The starting design was a nanobody against translation initiation factor 1A from Methanobacteriales. It sat with CDR1 against the target's strands and a neighbouring loop, CDR2 between a strand and a helix, and CDR3 reaching to the end of the target chain.

Target sequence: MKKSNNKNNHKNNHNNNQGGENIRVRSPRRGEIPGVVEQILGHGKLKVRCNDKQIRLCRIPGKMKKRIWIREGDVVLVKPWDFQSDEKADVIWRYTRTEANYLERRGFLKI

Starting nanobody: EVQLVESGGGLVQPGGSLRLSCAASGFTFYAYSMSWVRQAPGKGLEWIGRIGIIGGTAYNPSLKSLVTISRDNSKNTLYLQMNSLRAEDTATYYCARQLFSDLDDPNGLDGLDYWGQGTTVTVSS

A model of the two together, with the target as the first chain:
Amino acid sequence: MKKSNNKNNHKNNHNNNQGGENIRVRSPRRGEIPGVVEQILGHGKLKVRCNDKQIRLCRIPGKMKKRIWIREGDVVLVKPWDFQSDEKADVIWRYTRTEANYLERRGFLKI
Amino acid sequence: EVQLVESGGGLVQPGGSLRLSCAASGFTFYAYSMSWVRQAPGKGLEWIGRIGIIGGTAYNPSLKSLVTISRDNSKNTLYLQMNSLRAEDTATYYCARQLFSDLDDPNGLDGLDYWGQGTTVTVSS
């Protein structure tokens, strides 16, 4: 399990919303692109429609645990390969529905 | 291929309510944002609003209090609820698939790649 930032410091002021709004959402970093899964292709492969208007063939890397079930319509974070970066990427994160809602409100989803 | 078919239009009296439906087929409906657009006779296109893949909505500010957009992904159906209808709401209403949204588009019409044939709503006494 690689969720090293899964847990926040509880320190600060309350929000109107309970636990859901308090969770830390994995923000896209340099070179990382959100997208929506358009199609499951089998064998760990996905067709992902990405924020930069590219549709990529994406894989779930083999070293990652396969405990995360990804379905069509899920919002994912991908990292394009160095080669064929407009066409290929690795999935590095899958957002829950609550996390994807947060991204949408922050303007990170253009899909 | 991709098809969008609107229904539910017709004659309605001022002050009335109407719900329009849009049946989608030929694509994975729940993976796409969807918009409603209308065109009054002799006028340009007016974006009504959009519903995202996770259900979040955005509306044309001038229409926000009069309309509600919802979706039922199990039925591949998009809905537009309209209330307190007035004569100026007479228009052809279209559903459209949103491929990409552009927050800089003041009309909200950018990124709509497939459109239905439209359904006509007439608000008249």
């Amino acid at each position: 399990m690689k969720k090293s930032n899964n847990k926040n410091n509880h320190k600060n002021n309350h929000n109107n919303n309970q636990g859901g709004e308090n969770i830390r959402v994995r923000s896209p970093r340099r070179g990382e692109i959100p997208g929506v899964v358009e199609q499951i292709l089998g064998h760990g492969k996905l067709k992902v429609r990405c924020n930069d208007k590219q549709i990529r063939l994406c894989r779930i890397p083999g070293k990652m645990k396969k405990r995360i079930w990804i379905r069509e319509g899920d919002v994912v974070l991908v990292k394009p390969w160095d080669f064929q970066s407009d066409e290929k990427a690795d999935v590095i994160w899958r957002y829950t529905r609550t996390e994807a809602n947060y991204l949408e409100r922050r303007g990170f989803l253009k899909i | 291929e991709v098809q969008l078919v609107e229904s539910g239009g017709g004659l309605v009296q001022p002050g009335g309510s109407l719900r329009l439906s849009c049946a989608a087929s030929g694509f994975t409906f729940y993976a796409y944002s969807m918009s409603w657009v209308r065109q009054a006779p002799g006028k340009g296109l007016e974006w009504i609003g959009r519903i995202g893949i996770i259900g979040g909505t955005a509306y044309n500010p001038s229409l926000k209090s009069l309309v509600t957009i919802s979706r039922d992904n199990s039925k591949n159906t998009l809905y537009l609820q309209m209330n307190s209808l007035r004569a100026e709401d007479t228009a052809t209403y279209y559903c459209a698939r949103q491929l990409f949204s552009d927050l800089d588009d003041p009309n909200g019409l950018d990124g709509l790649d497939y459109w239905g044939q439209g359904t006509t709503v007439t608000v008249s006494s």

Numbering runs sequentially along each chain, not by an antibody scheme. In CDR1, Thr28 and Tyr30 lay against target Glu72, while Ala31, Tyr32 and Ser33 hydrogen-bonded to target Arg49, Glu38 and Ile111, respectively. In CDR2, Ile53 touched target Val36 and Ile54 rested on the helix. In CDR3, Leu99 and Phe100 met target Arg49, and Ser101 paired backbones with target Lys110. Every structure and every verdict on binding here came from prediction, not measurement.

## Mutant 1: S101D

S101D made predicted binding far weaker. Binder Ser101 had formed a backbone hydrogen bond with target Lys110, but with aspartate the nanobody could not be placed reliably. That bond needs no particular side chain, so the likelier problem was a negative charge beside the target's hydrophobic Leu109 and Ile111.

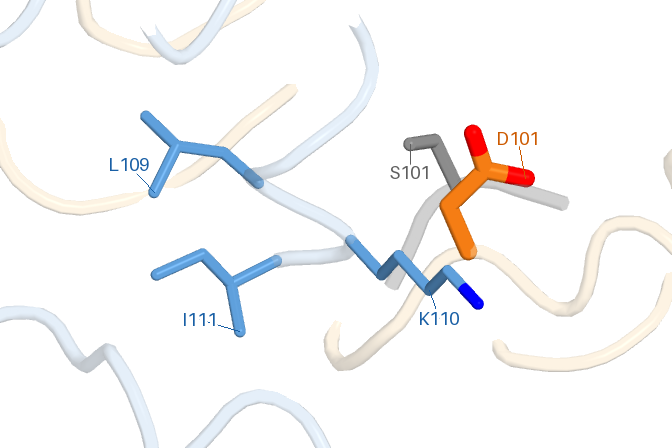
S101D near target Leu109, Lys110 and Ile111, with the old side chain gray, the new one orange and target residues blue. In every panel, a dashed line is a polar contact in that particular model; some don't hold up in repeat predictions, and the text doesn't count them.

## Mutant 2: Y30R

With Y30R, predicted binding was stronger, and this mutant became the running best. Binder Tyr30 had rested on the target loop at Glu72 and Gly73, whereas arginine hydrogen-bonded to the Glu72 backbone. A positive charge may also have suited that acidic neighbour. Elsewhere, binder Thr28 moved its hydrogen bond from target Glu72 to the Glu38 backbone, and binder Phe100 lost contact with target Arg49.

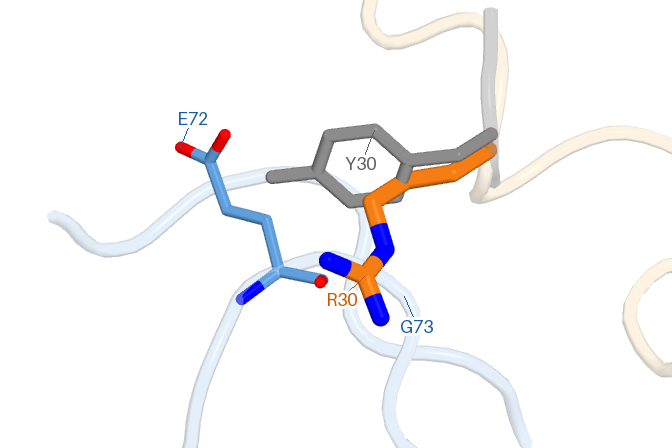
Y30R beside target Glu72 and Gly73.

## Mutant 3: G56R

G56R left predicted binding about level with the running best and was not kept. The backbone of Gly56 in CDR2 had hydrogen-bonded to target Glu104. Arginine instead lay against Glu104 and Arg105 on the helix, where the lost bond and the nearby like charge may have cancelled the added packing.

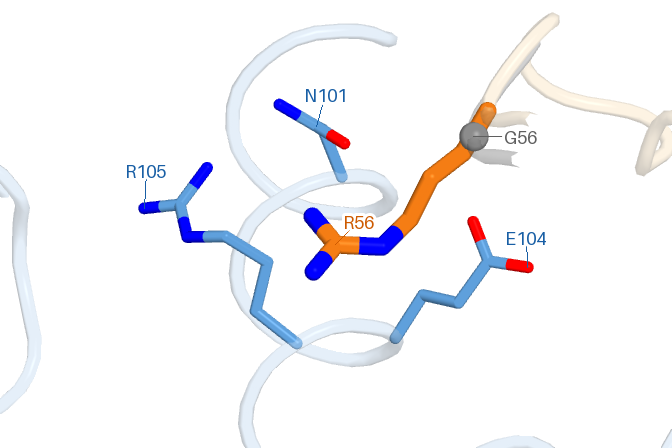
G56R with target Asn101, Glu104 and Arg105.

## Mutant 4: F100Y

Predicted binding was essentially unchanged by F100Y, so phenylalanine stayed. Either ring at this CDR3 position leaned on target Lys53, and the added hydroxyl found no hydrogen-bond partner on the target.

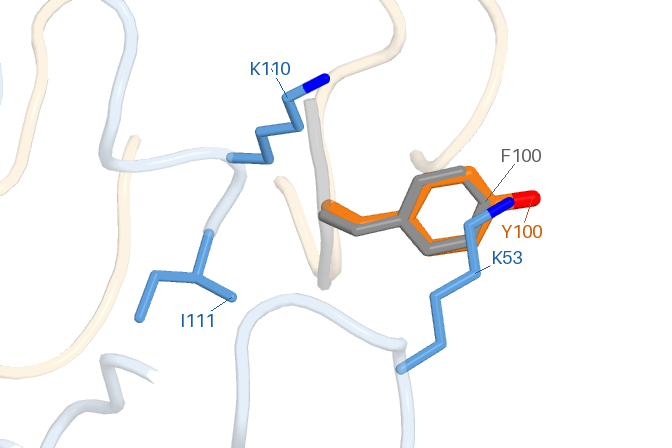
F100Y alongside target Lys53, Lys110 and Ile111.

## Mutant 5: T28I

T28I made little difference to predicted binding and was set aside. Isoleucine preserved binder Thr28's contact with target Glu72 but lacked the hydroxyl that had bonded to the target's Glu38 backbone. That bond seemed dispensable.

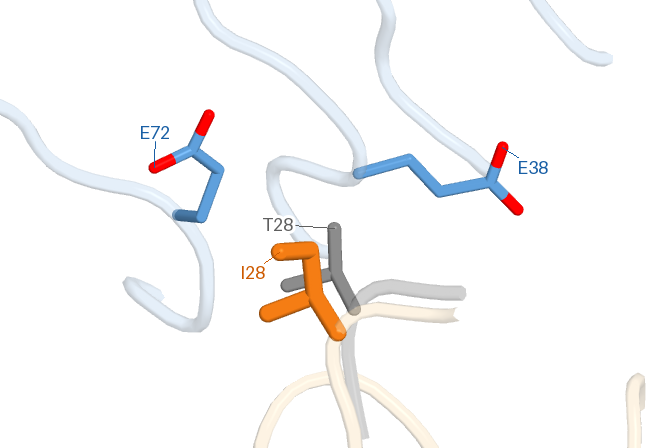
T28I near target Glu38 and Glu72.

## Mutant 6: Y32Q

Y32Q weakened predicted binding. Binder Tyr32 had hydrogen-bonded to target Glu38 while lying against Glu38 and Arg49. Glutamine bonded to both strand residues but lost the packing, which suggested that the flat ring was worth more than an extra polar link.

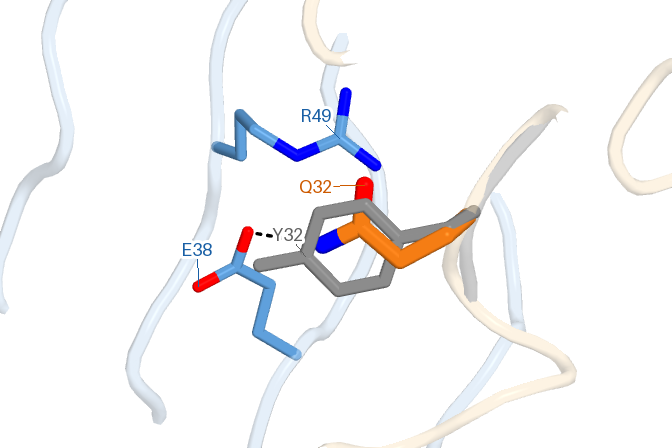
Y32Q with target Glu38 and Arg49.

## Mutant 7: I53R

Predicted binding fell sharply with I53R. Binder Ile53 had sat against Val36 on a target strand, and the arginine mutant gave no trustworthy complex. A long, charged side chain was probably hard to accommodate on this hydrophobic patch.

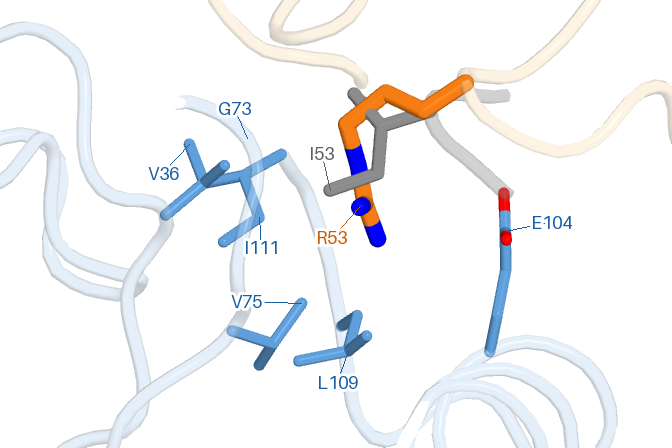
I53R among target Val36, Val75, Glu104, Leu109 and Ile111.

## Mutant 8: I54Y

After I54Y, predicted binding was about the same, and the running best stood. Binder Ile54 had covered target Ala100, Asn101 and Glu104, with its backbone bonded to Arg97. Tyrosine kept that packing, extended it to target Val75 and Arg97, hydrogen-bonded to the Gly73 backbone and switched its own backbone bond to Glu104. Contacts also shifted at binder Thr28, Gly55 and Leu103. The site apparently had room for a ring, though the contacts did not explain the lack of gain.

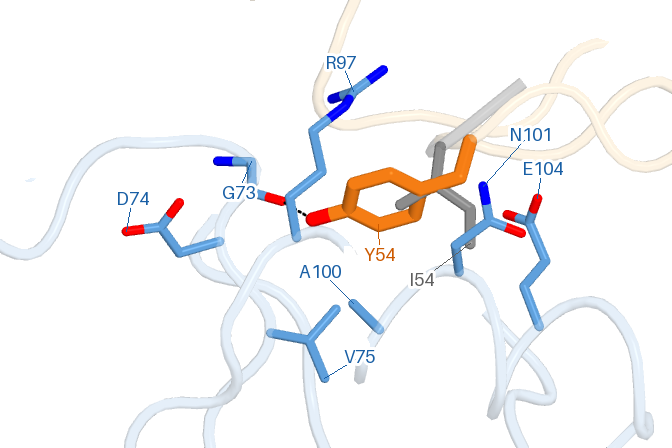
I54Y against target Gly73, Val75, Arg97, Ala100, Asn101 and Glu104.

## Mutant 9: R30W, I53Y and I54K

Together, R30W, I53Y and I54K left predicted binding much weaker. Binder Arg30 had bonded to the target's Glu72 backbone, and the isoleucines had covered target Val36 and the helix. No dependable placement remained. Added bulk or the new charge could have been responsible, but no change was isolated.

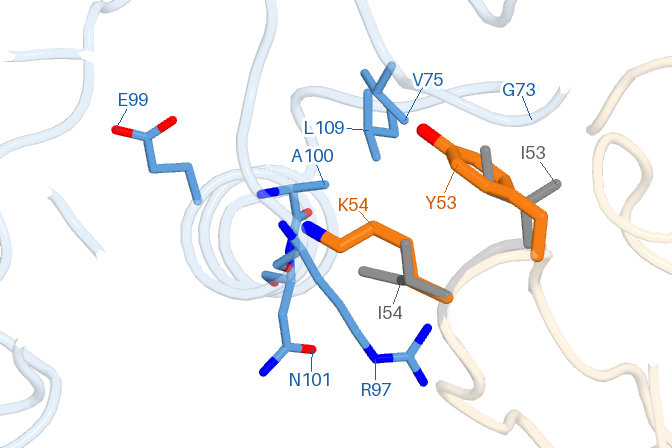
I53Y and I54K, laid onto the earlier design's pose, near target Gly73, Val75, Arg97, Ala100 and Asn101.

## Mutant 10: A31N

A31N caused a large drop in predicted binding. Binder Ala31 had hydrogen-bonded through its backbone to target Arg49, and with asparagine the nanobody's position became uncertain. A backbone this close to the target's strands may leave room for little more than a methyl group.

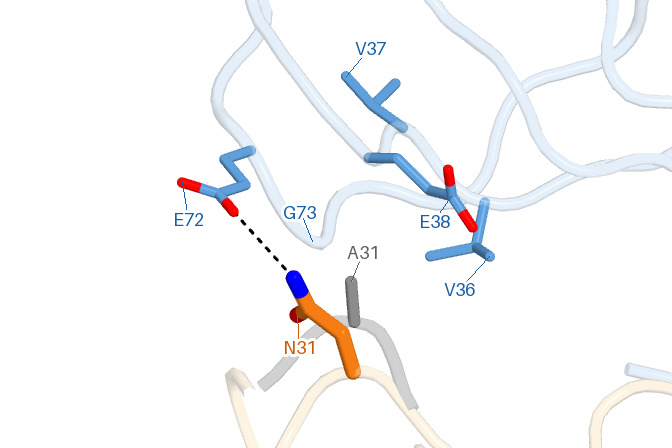
A31N beside target Val36, Val37, Glu38, Glu72 and Gly73.

## Mutant 11: Y32K, S33Y and I54D

The combination of Y32K, S33Y and I54D was predicted to bind far more weakly, with no convincing complex. It removed the binder's ring from target Glu38 and Arg49, replaced the small serine bonded to the target's Ile111 backbone, and put an acid where isoleucine had touched target Glu104. Each was a plausible cost, but their shares could not be separated.

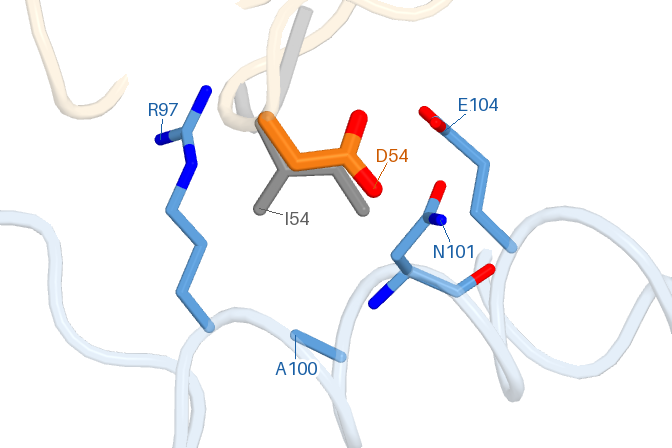
I54D, overlaid on the earlier design's pose, with target Arg97, Ala100, Asn101 and Glu104.

## Mutant 12: Y32H

Predicted binding held steady with Y32H, which was not carried forward. Like binder Tyr32, histidine hydrogen-bonded to target Glu38 and lay against Glu38 and Arg49. Set beside the glutamine result, this pointed to a polar aromatic ring as the useful feature.

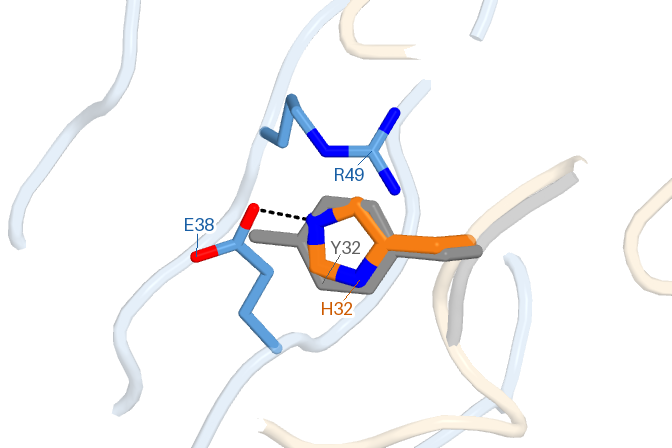
Y32H against target Glu38 and Arg49.

## Mutant 13: A31M

A31M greatly weakened predicted binding. Where binder Ala31 had held its backbone to target Arg49, methionine yielded no reliable arrangement. Polar and hydrophobic replacements had now fared alike, making size the likelier constraint.

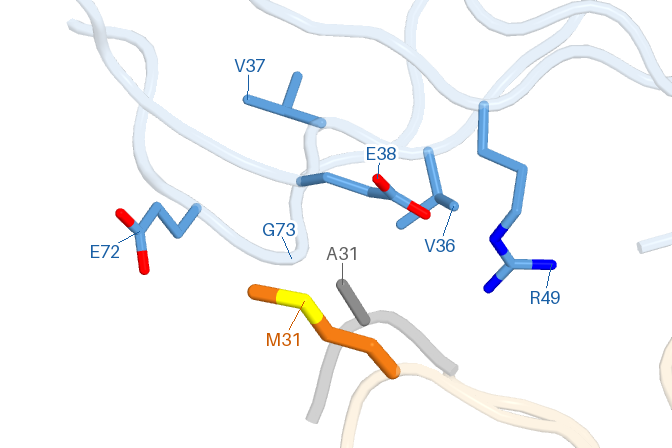
A31M among target Val36, Val37, Glu38, Arg49, Glu72 and Gly73.

## Mutant 14: A31H, Y32H and F100E

With A31H, Y32H and F100E, predicted binding was far weaker. The original binder residues had engaged target Arg49, Glu38 and Lys53, whereas the mutant could not be positioned with confidence. Y32H alone had been neutral, and earlier results cast suspicion on enlarging Ala31, although losing the Phe100 ring may also have mattered.

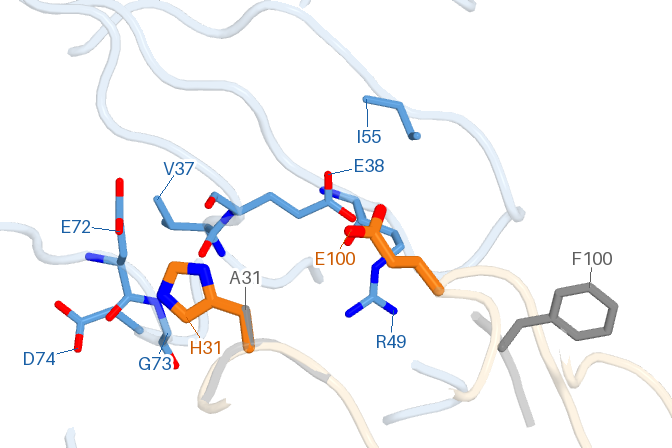
A31H and F100E, superimposed on the earlier design's pose, near target Val37, Glu38, Arg49, Ile55 and Glu72.

## Mutant 15: F100Q

F100Q gave weaker predicted binding. Glutamine retained binder Phe100's contact with target Lys53, touched target Lys110 and hydrogen-bonded to the target's Asn51 backbone. These contacts did not account for the loss, but since tyrosine had been tolerated, a broad ring may fit better along the lysine's carbon chain.

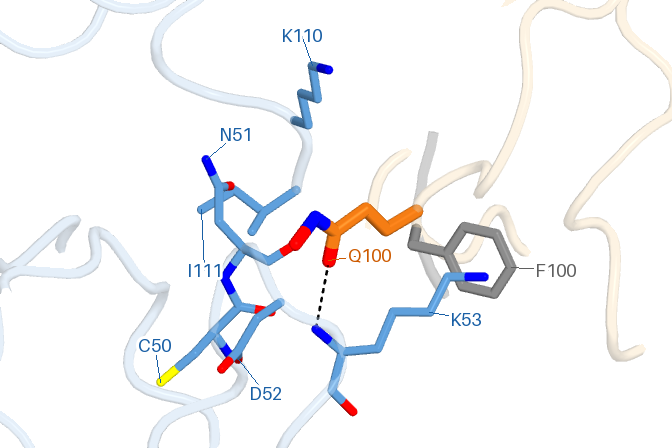
F100Q with target Asn51, Lys53, Lys110 and Ile111.

## Mutant 16: I53M

Predicted binding became much weaker with I53M. Methionine touched target Val36, as binder Ile53 had, and also reached target Ile111, while binder Thr28 regained its bond to target Glu72. Nothing in these contacts explained so large a loss. Together with the arginine result, it suggested a need for isoleucine's compact, branched shape.

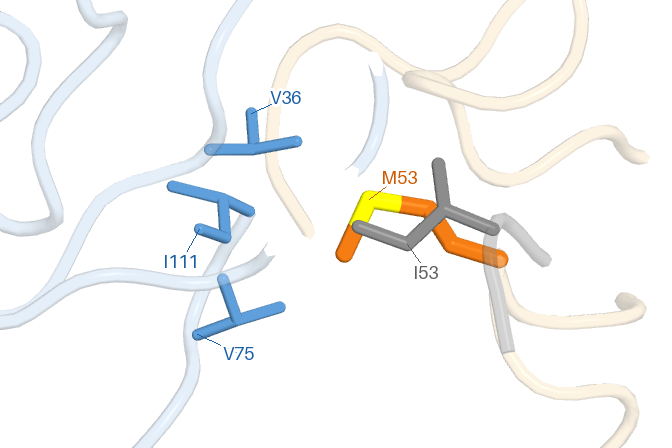
I53M near target Val36, Val75 and Ile111.

## Mutant 17: S101Y

S101Y strengthened predicted binding and joined Y30R in the running best. Tyrosine kept binder Ser101's backbone pairing with target Lys110, added a hydrogen bond to the target's Leu109 backbone and lay across Leu109, Lys110 and Ile111. An uncharged ring probably suited this partly hydrophobic tail in a way aspartate had not.

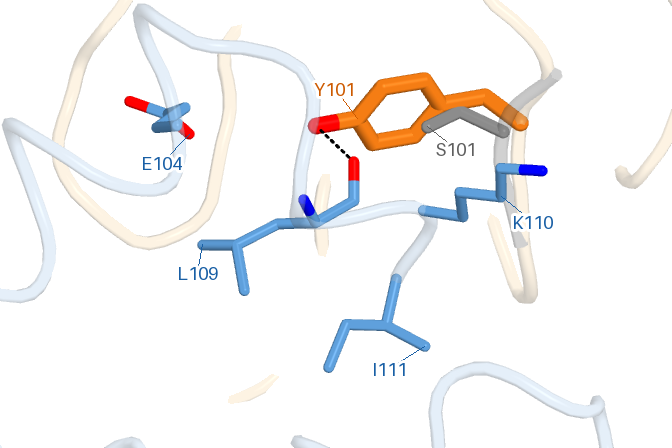
S101Y alongside target Glu104, Leu109, Lys110 and Ile111.

## Mutant 18: G56S, F100Y and L103S

Combining G56S, F100Y and L103S made predicted binding stronger, and all three were kept. Binder Ser56 retained glycine's backbone bond to target Glu104, packed against that residue and added side-chain hydrogen bonds to target Asn101 and Glu104. The backbone of binder Gly55 also gained a bond to Glu104.

In CDR3, Tyr100 rested on target Lys53 as phenylalanine had, Ser103 only grazed target Gly107 where leucine had packed, and Leu99 lost its packing against target Arg49. Since F100Y had earlier been neutral, the new bonds to the helix offered a plausible explanation, but neither serine was tested alone.

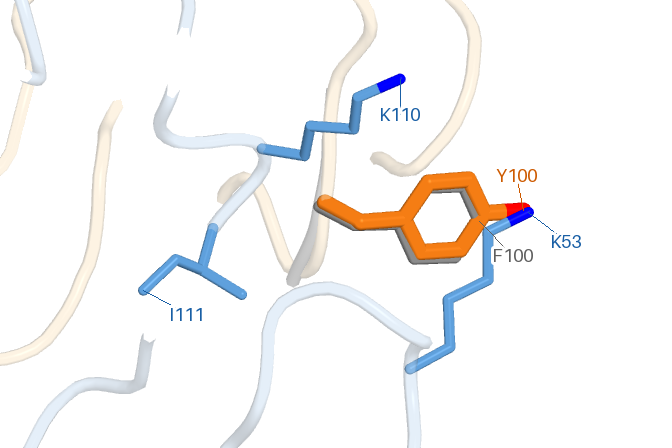
F100Y beside target Lys53, Lys110 and Ile111.

## The final design

The best design overall carried Y30R, G56S, F100Y, S101Y and L103S. Its predicted binding was far stronger than the start's, and its interface was modelled with confidence.

Final nanobody: EVQLVESGGGLVQPGGSLRLSCAASGFTFRAYSMSWVRQAPGKGLEWIGRIGIIGSTAYNPSLKSLVTISRDNSKNTLYLQMNSLRAEDTATYYCARQLYYDSDDPNGLDGLDYWGQGTTVTVSS

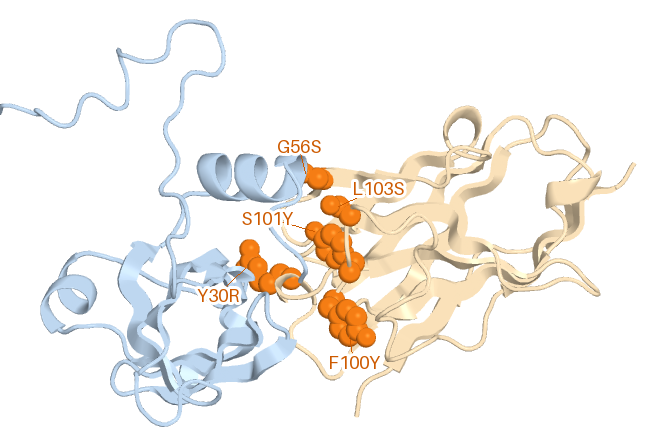
The whole final complex, with the target pale blue, the binder pale orange and side chains that differ from the start as orange spheres.

## What the predictions favored

Against the target's strands, the predictions favored a small alanine at binder position 31 and a hydrogen-bonding ring, tyrosine or histidine, at 32. Arginine was preferred to tyrosine at 30, although in the final complex it only packed against target Glu72 and lay near the like charge of target Arg71. Binder position 28 accepted threonine or isoleucine.

In CDR2, they favored isoleucine at 53 against target Val36 and Val75, and isoleucine or tyrosine at 54 along the helix. A small hydrogen-bonding serine at 56 belonged to the best combination. In CDR3, they favored an aromatic ring at 100 against target Lys53 and tyrosine at 101 across the target's tail.

The changes to avoid, by these predictions, were enlarging binder Ala31, putting a long flexible side chain at 53, placing aspartate at 101, and trading the ring at 32 or 100 for glutamine, even when that added hydrogen bonds.